The target, a microsporidian DNA-directed RNA polymerase II chain or a domain of one: MASTRKVTMNYVGNTRNTIELRIEDETHTLGNLLSEELLEDKRCLFSAYRVEHPADTHVFLRLTADRDCQVRDLLLETLKRVEEETTSLMNQLKGF

The starting design, a 63-residue minibinder: SFMGILQRLKNFLVALNFAKKLHSSFPGAKDIAKTLKVHEAQEKELTALVKEKTPIYIKRLNQ

Modelled complex:
């Protein structure tokens, strides 16, 4: 049942500051959003997503954090910022 | 615009749903549990806001 895991992480190369995530049942929407939001953080040196085949139901996301930043922390802090921005957007919607 | 904000919200909720699942792949990501609760509440709130605001938005377009 290992193939039912939503997110799989692998280190890329000989460092612990670059990872690649395989995310099941997600495509360009998540990939594009996460890669762009990660790059808003100055500690993110690289972020890109790919869909290898048009029929695939998974997306790959690769990111590299600055050497002084743990990749996990970069990802988690980016997701916390998305949560805060979601609250801000909901408040804007209420104003219509 | 209303539709622009709505589309951004939908995209951000996809990212928060991903965050909900990240806990199982990153041991020690305890703060994600808070995100899981917020995500469910935000989806319900968004549904209610769309239902409330869509008639108001349409009314403004017709003026």
């Amino acid at each position: 049942m290992a193939s039912t895991r939503k997110v799989t992480m692998n280190y890329v190369g000989n460092t612990r500051n670059t990872i690649e995530l395989r995310i099941e049942d997600e495509t360009h929407t998540l990939g594009n959003l996460l890669s762009e939001e990660l790059l808003e953080d100055k500690r993110c040196l690289f972020s890109a997503y790919r869909v290898e085949h048009p029929a695939d139901t998974h997306v790959f996301l690769r990111l590299t954090a600055d050497r002084d930043c743990q990749v996990r922390d970069l990802l988690l802090e980016t997701l916390k910022r998305v949560e805060e921005e979601t609250t801000s957007l909901m408040n804007q919607l209420k104003g219509f | 615009s209303f539709m622009g904000i709505l589309q951004r919200l939908k995209n951000f909720l996809v990212a928060l749903n991903f965050a909900k699942k990240l806990h199982s792949s990153f041991p020690g990501a305890k703060d994600i549990a808070k995100t899981l609760k917020v995500h469910e509440a935000q989806e319900k709130e968004l549904t209610a806001l769309v239902k409330e605001k869509t008639p108001i938005y349409i009314k403004r377009l017709n003026q």

The binder laid two helices against a largely nonpolar site. Its first helix followed the target helix bearing L79, V82, T86, L89 and L93, and also met L30, L33 and L34 on a neighbouring helix and the strand residues V7 and I23. Its second helix ran past target E83, M90 and K94 to the terminal F96. All structures and binding effects described here came from computation, and none was measured. Each variant was built on and compared with the best design so far, called the template.

The first variant carried A19M, in the binder's first helix, where alanine touched target L79. Predicted affinity was much higher, and the variant became the template. Methionine had the same partner, so its longer, flexible side chain probably covered that leucine more fully. Nearby, binder N11 shifted from target T29 to L33.

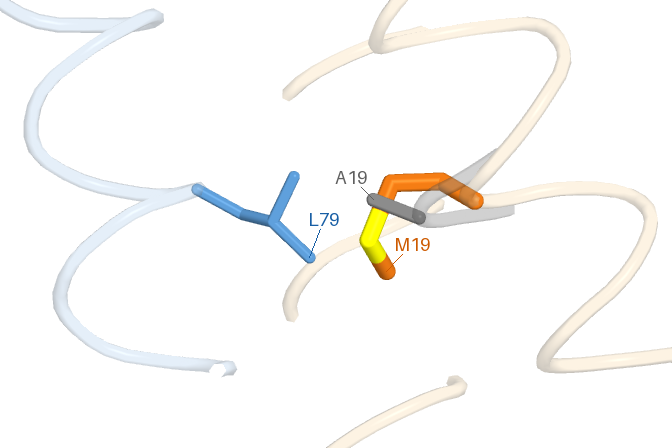
A19M beside target L79, with the old side chain in gray, the new one in orange and the target residue in blue. Here and below, any dashes link polar atoms that lie close in one sampled model; the text goes by what most predictions agree on, which may be fewer bonds.

V38Y/R60E altered the second helix, where valine lay against target E83 and arginine grazed F96. The modelled interaction became far weaker, and the pair was dropped. The binder could no longer be placed reliably, leaving no contacts to show whether the bulky ring, the reversed charge or both were responsible.

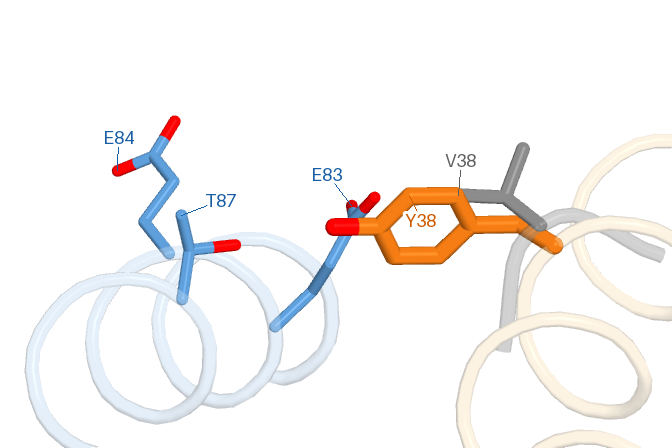
V38Y laid onto the earlier design's pose, near target E83, E84 and T87.

I56L changed a second-helix isoleucine that had no consistent contact with the target. It was predicted to be tolerated, without gain, and was not kept. Leucine made no lasting contact either, so moving the branch point presumably left the interface as it was.

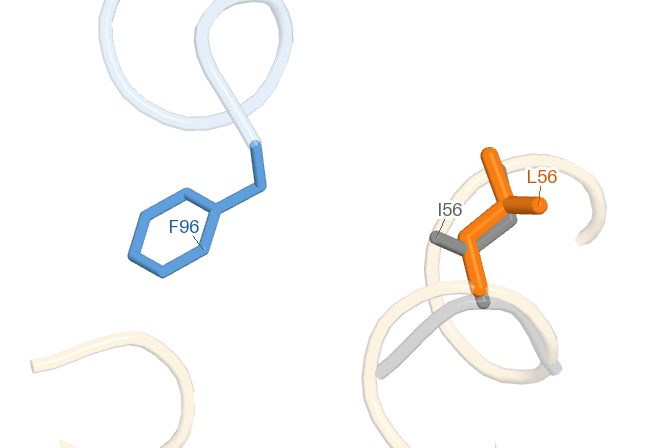
I56L, shown with target F96.

In I5L/V38K, the first-helix isoleucine had touched target L89, Q92, L93 and F96, and the valine E83. Predicted affinity stayed about level, and the template stood. Leucine, similar in size and polarity, kept those partners except L93. Lysine only brushed E83, forming no salt bridge despite its complementary charge.

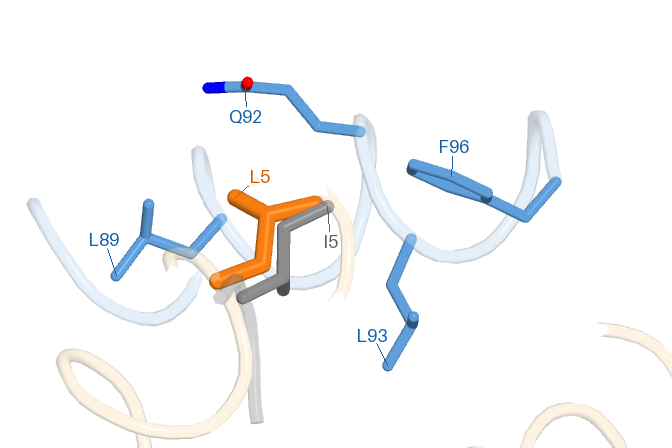
I5L among target L89, Q92, L93 and F96.

N11F/S25Y put aromatic rings at two polar positions of the first helix. Asparagine had touched target L33, while serine lay against R5 and V7 and hydrogen-bonded to the backbone of K6 and V7. The pair was predicted to be severely damaging. Phenylalanine met target T29, and tyrosine lay along V7, T8 and M9 without the hydrogen bonds. Losing that small polar anchor was a plausible cause, although neither replacement was tried alone.

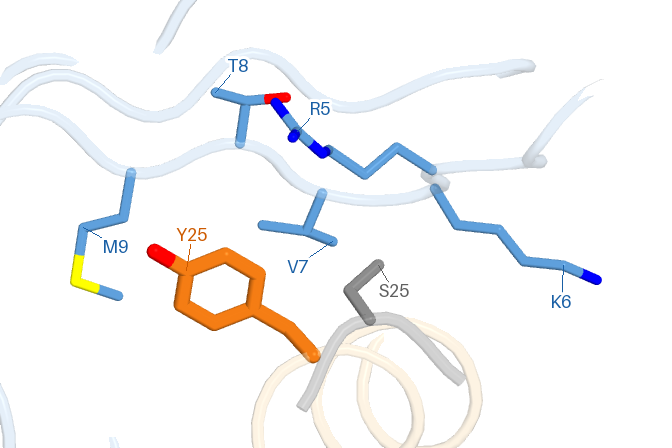
S25Y alongside the target segment from R5 to M9.

F18G removed a first-helix ring that sat among target I23, L30, L34 and L79. Predicted affinity fell sharply, and no dependable binding arrangement emerged. Glycine probably left a hydrophobic hollow empty where the target's strand and helices met, and may also have loosened the binder's helix.

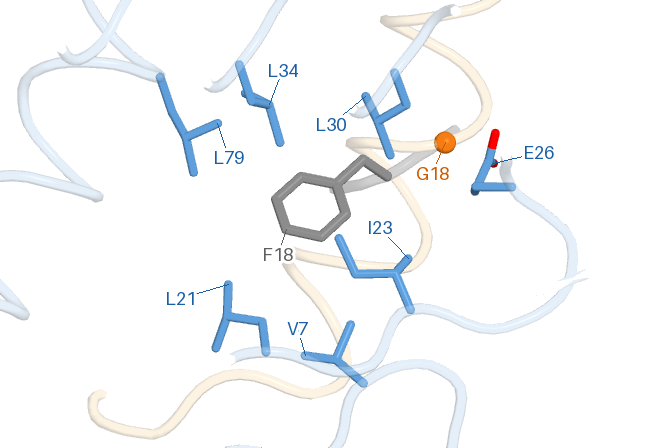
F18G, with surrounding target residues including I23, L30, L34 and L79.

F18L offered the same cluster of target residues an aliphatic side chain in place of the ring. The modelled interaction was again far weaker than the template's, and the binder's position was uncertain. Since leucine is nonpolar and suits helices, the result suggested that the pocket also required phenylalanine's size or flat shape.

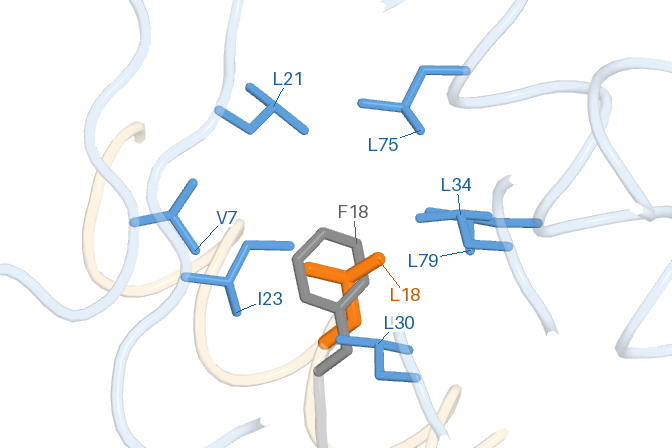
F18L amid target V7, L21, I23, L30, L34, L75 and L79.

N17H/F18M placed methionine at that position and replaced the adjacent asparagine, which hydrogen-bonded to target E26. Predicted affinity was much lower, and the template kept both residues. The complex had no well-defined geometry. Histidine's share could not be separated, but the outcome agreed with a need for the ring at binder position 18.

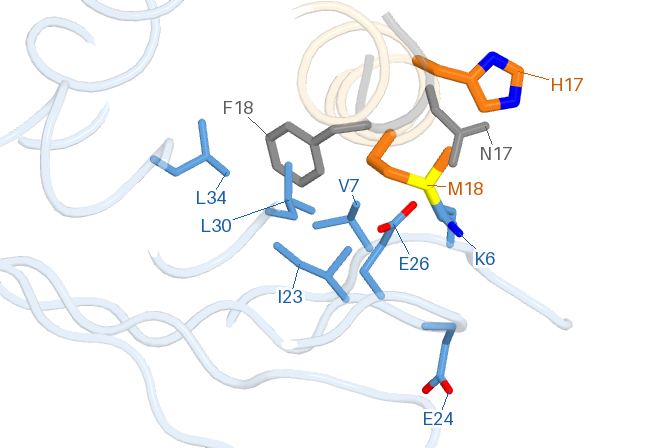
F18M and N17H, with target residues including I23, E26, L30 and L34.

L9Y/A15F enlarged two first-helix residues. Leucine had rested on target T86, L89 and L93, whereas alanine only just reached L33, L79 and V82. The combination was predicted to be advantageous and became the template. Phenylalanine lodged against target L33, L34, E37 and V82, tyrosine merely skimmed L89, and binder R8 gained hydrogen bonds to target Q92 and the E85 backbone. Filling the space between the target helices seemed the likelier benefit, though the gain belonged to the pair.

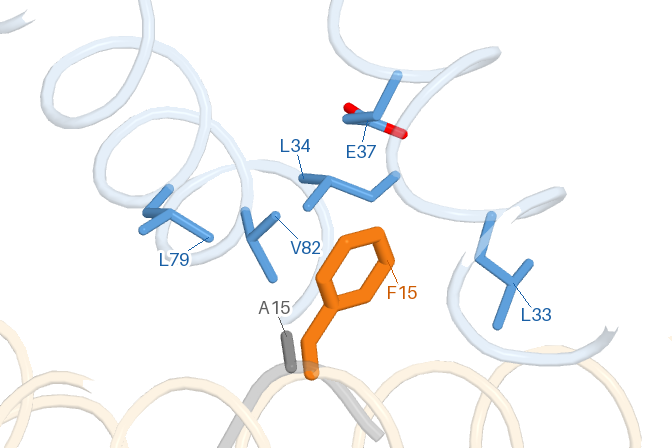
A15F among target L33, L34, E37, L79 and V82.

I5M replaced an isoleucine that, in this template, touched target L89 and L93. The modelled interaction grew stronger, and methionine was carried forward. It kept both partners and added Q92 and F96, while binder F2 regained target L93 and binder K53 its hydrogen bond to the target K94 backbone. An unbranched chain may have conformed better to the end of the target helix.

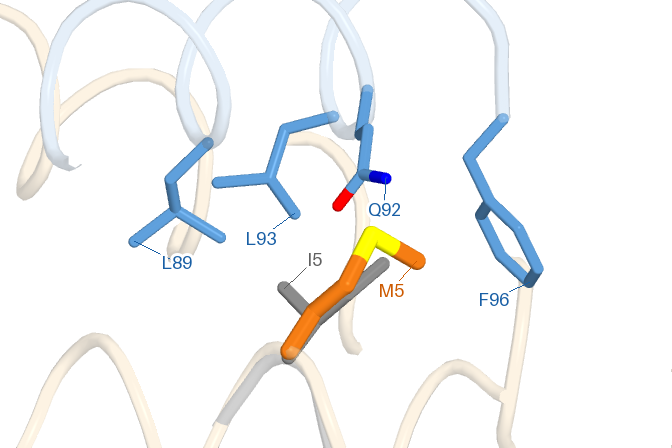
I5M next to target L89, Q92, L93 and F96.

R8Q/F15A exchanged the arginine that touched target L89 and bonded to E85 and Q92, along with the ring that met L33, L34, E37 and V82. Predicted affinity was lower, and the variant was set aside. Glutamine retained only L89, and alanine made glancing contact with L33 and V82. Hydrogen bonds and nonpolar packing disappeared together, so either loss could have mattered.

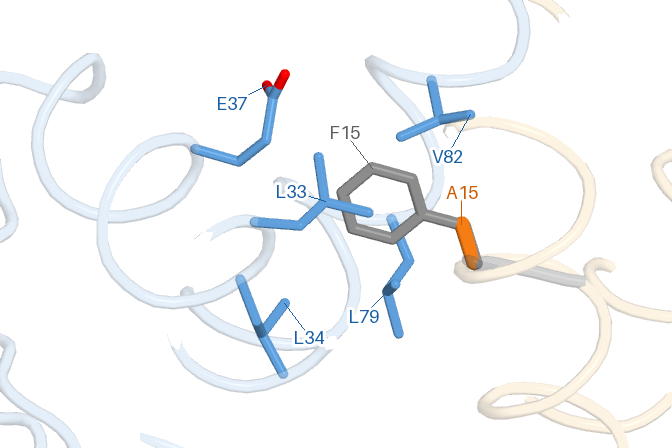
F15A, shown with target L33, L34, E37, L79 and V82.

H39Q changed a second-helix histidine resting against target E83. The modelled interaction was essentially unchanged, and histidine stayed. Glutamine kept that contact and added a hydrogen bond to the backbone of target L79, which perhaps only repaid the cost of taking polar groups out of water.

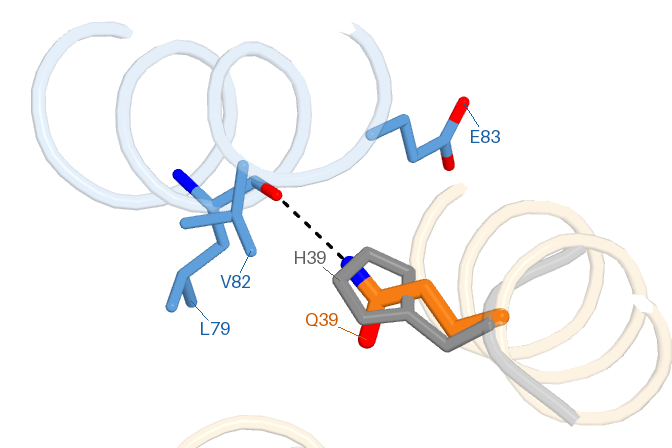
H39Q near target L79, V82 and E83.

Q42V lay one turn further along, where glutamine touched target E83 and T86 and hydrogen-bonded to T87 and the E83 backbone. The replacement was predicted to be highly damaging. Valine met target T86 and M90, but its side chain could form neither bond. Nonpolar contact apparently did not compensate at this polar patch, and valine's poor helix propensity may have added to the cost.

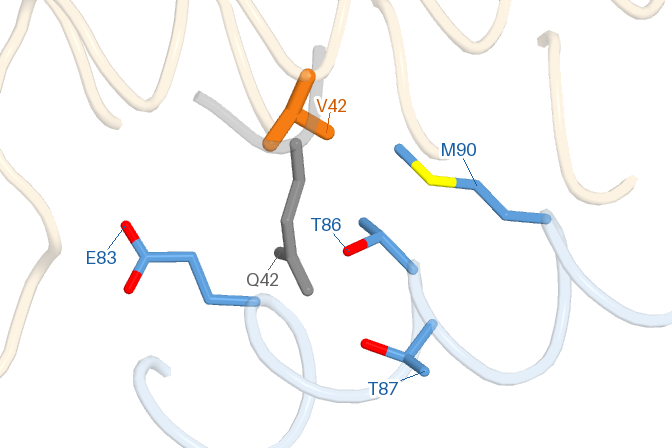
Q42V facing target E83, T86, T87 and M90.

F2L/E45W involved both binder helices near the target's C terminus. Phenylalanine had contacted target L93 and F96, while glutamate lay against M90 and formed a salt bridge with K94. Predicted affinity dropped steeply, and the binder found no reliable placement. A smaller side chain at position 2, or lost charge and added bulk at 45, could each have contributed.

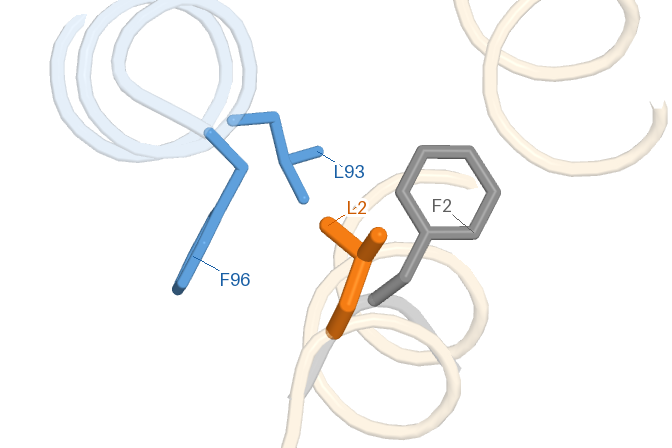
F2L beside target L93 and F96.

Y9W/M19W introduced tryptophans where tyrosine skimmed target L89 and methionine touched L79. The modelled interaction weakened, and neither was kept. Binder W9 still scarcely reached L89, and W19 met target T78 as well as L79. These contacts did not explain the decline.

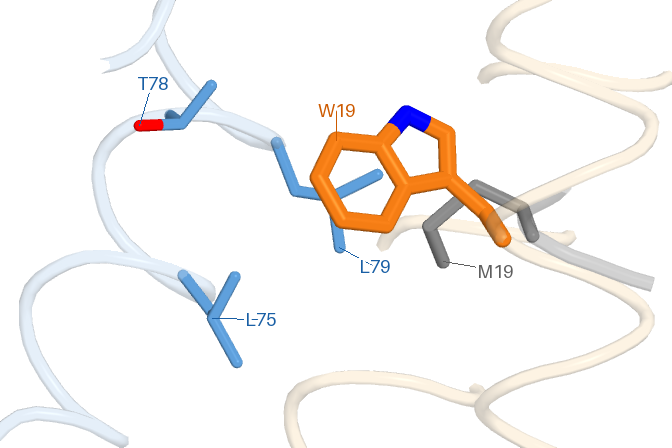
M19W with target L75, T78 and L79.

M5K put a charge where methionine contacted target L89, Q92, L93 and F96. Predicted affinity was far lower. Lysine kept all those partners but F96, and further away binder N17 lost its hydrogen bond to target E26. As isoleucine, leucine and methionine had all been accommodated, the likely difficulty was an ammonium group in mostly nonpolar surroundings.

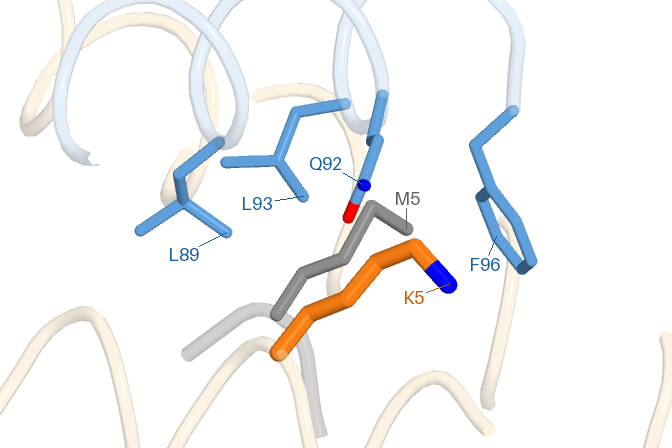
M5K among target L89, Q92, L93 and F96.

N17V replaced the first-helix asparagine that hydrogen-bonded to target E26. It was predicted to be tolerated, but did not displace the template. Valine made only marginal contact with E26, suggesting that this hydrogen bond contributed little.

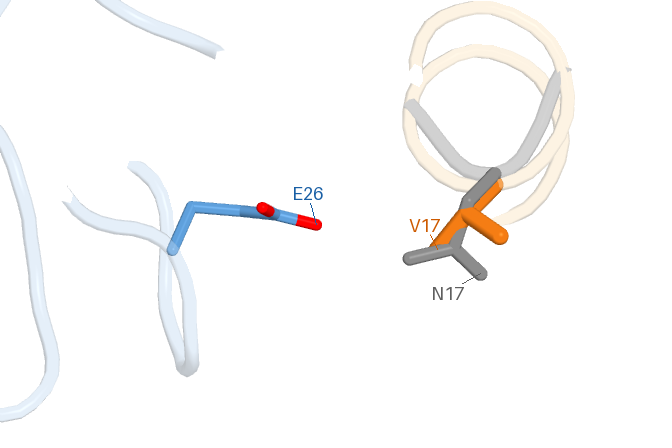
N17V next to target E26.

The best design overall combined I5M/L9Y/A15F/A19M, with a confidently modelled interface and a predicted affinity far above that of the starting design.

Its sequence: SFMGMLQRYKNFLVFLNFMKKLHSSFPGAKDIAKTLKVHEAQEKELTALVKEKTPIYIKRLNQ

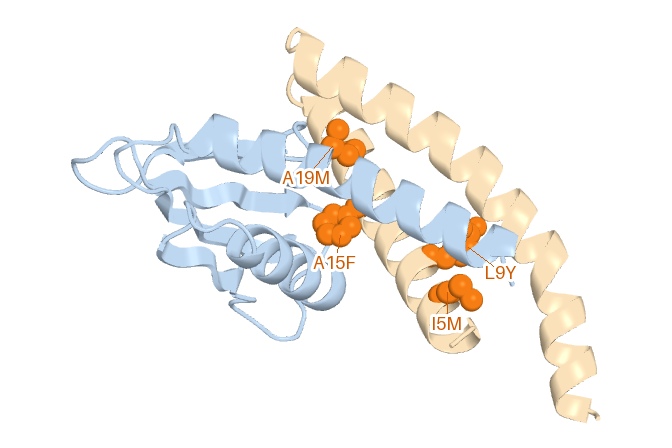
The whole final complex, with the target in pale blue, the binder in pale orange and the side chains of I5M/L9Y/A15F/A19M as orange spheres.

For this target, the predictions favored a first helix with well-fitted nonpolar side chains: phenylalanine at binder position 18 for the pocket of target I23, L30, L34 and L79, methionine at 19 against L79, and methionine at 5 across L89, L93 and F96. Phenylalanine at 15, between the target helices, also appeared favorable, though it was only ever changed alongside another residue. Around this core they favored polar anchors, most clearly binder Q42, bonded to target T87 and the E83 backbone. Paired replacements gave less direct support for keeping binder S25, R8 and E45, and the aromatic F2. Binder positions 17, 39 and 56 each accepted an alternative.

The predictions disfavored a smaller or nonaromatic residue at 18, lysine at 5 and valine at 42. Added bulk was no general remedy, since V38Y/R60E, N11F/S25Y, F2L/E45W and Y9W/M19W all introduced large rings and all lowered predicted affinity.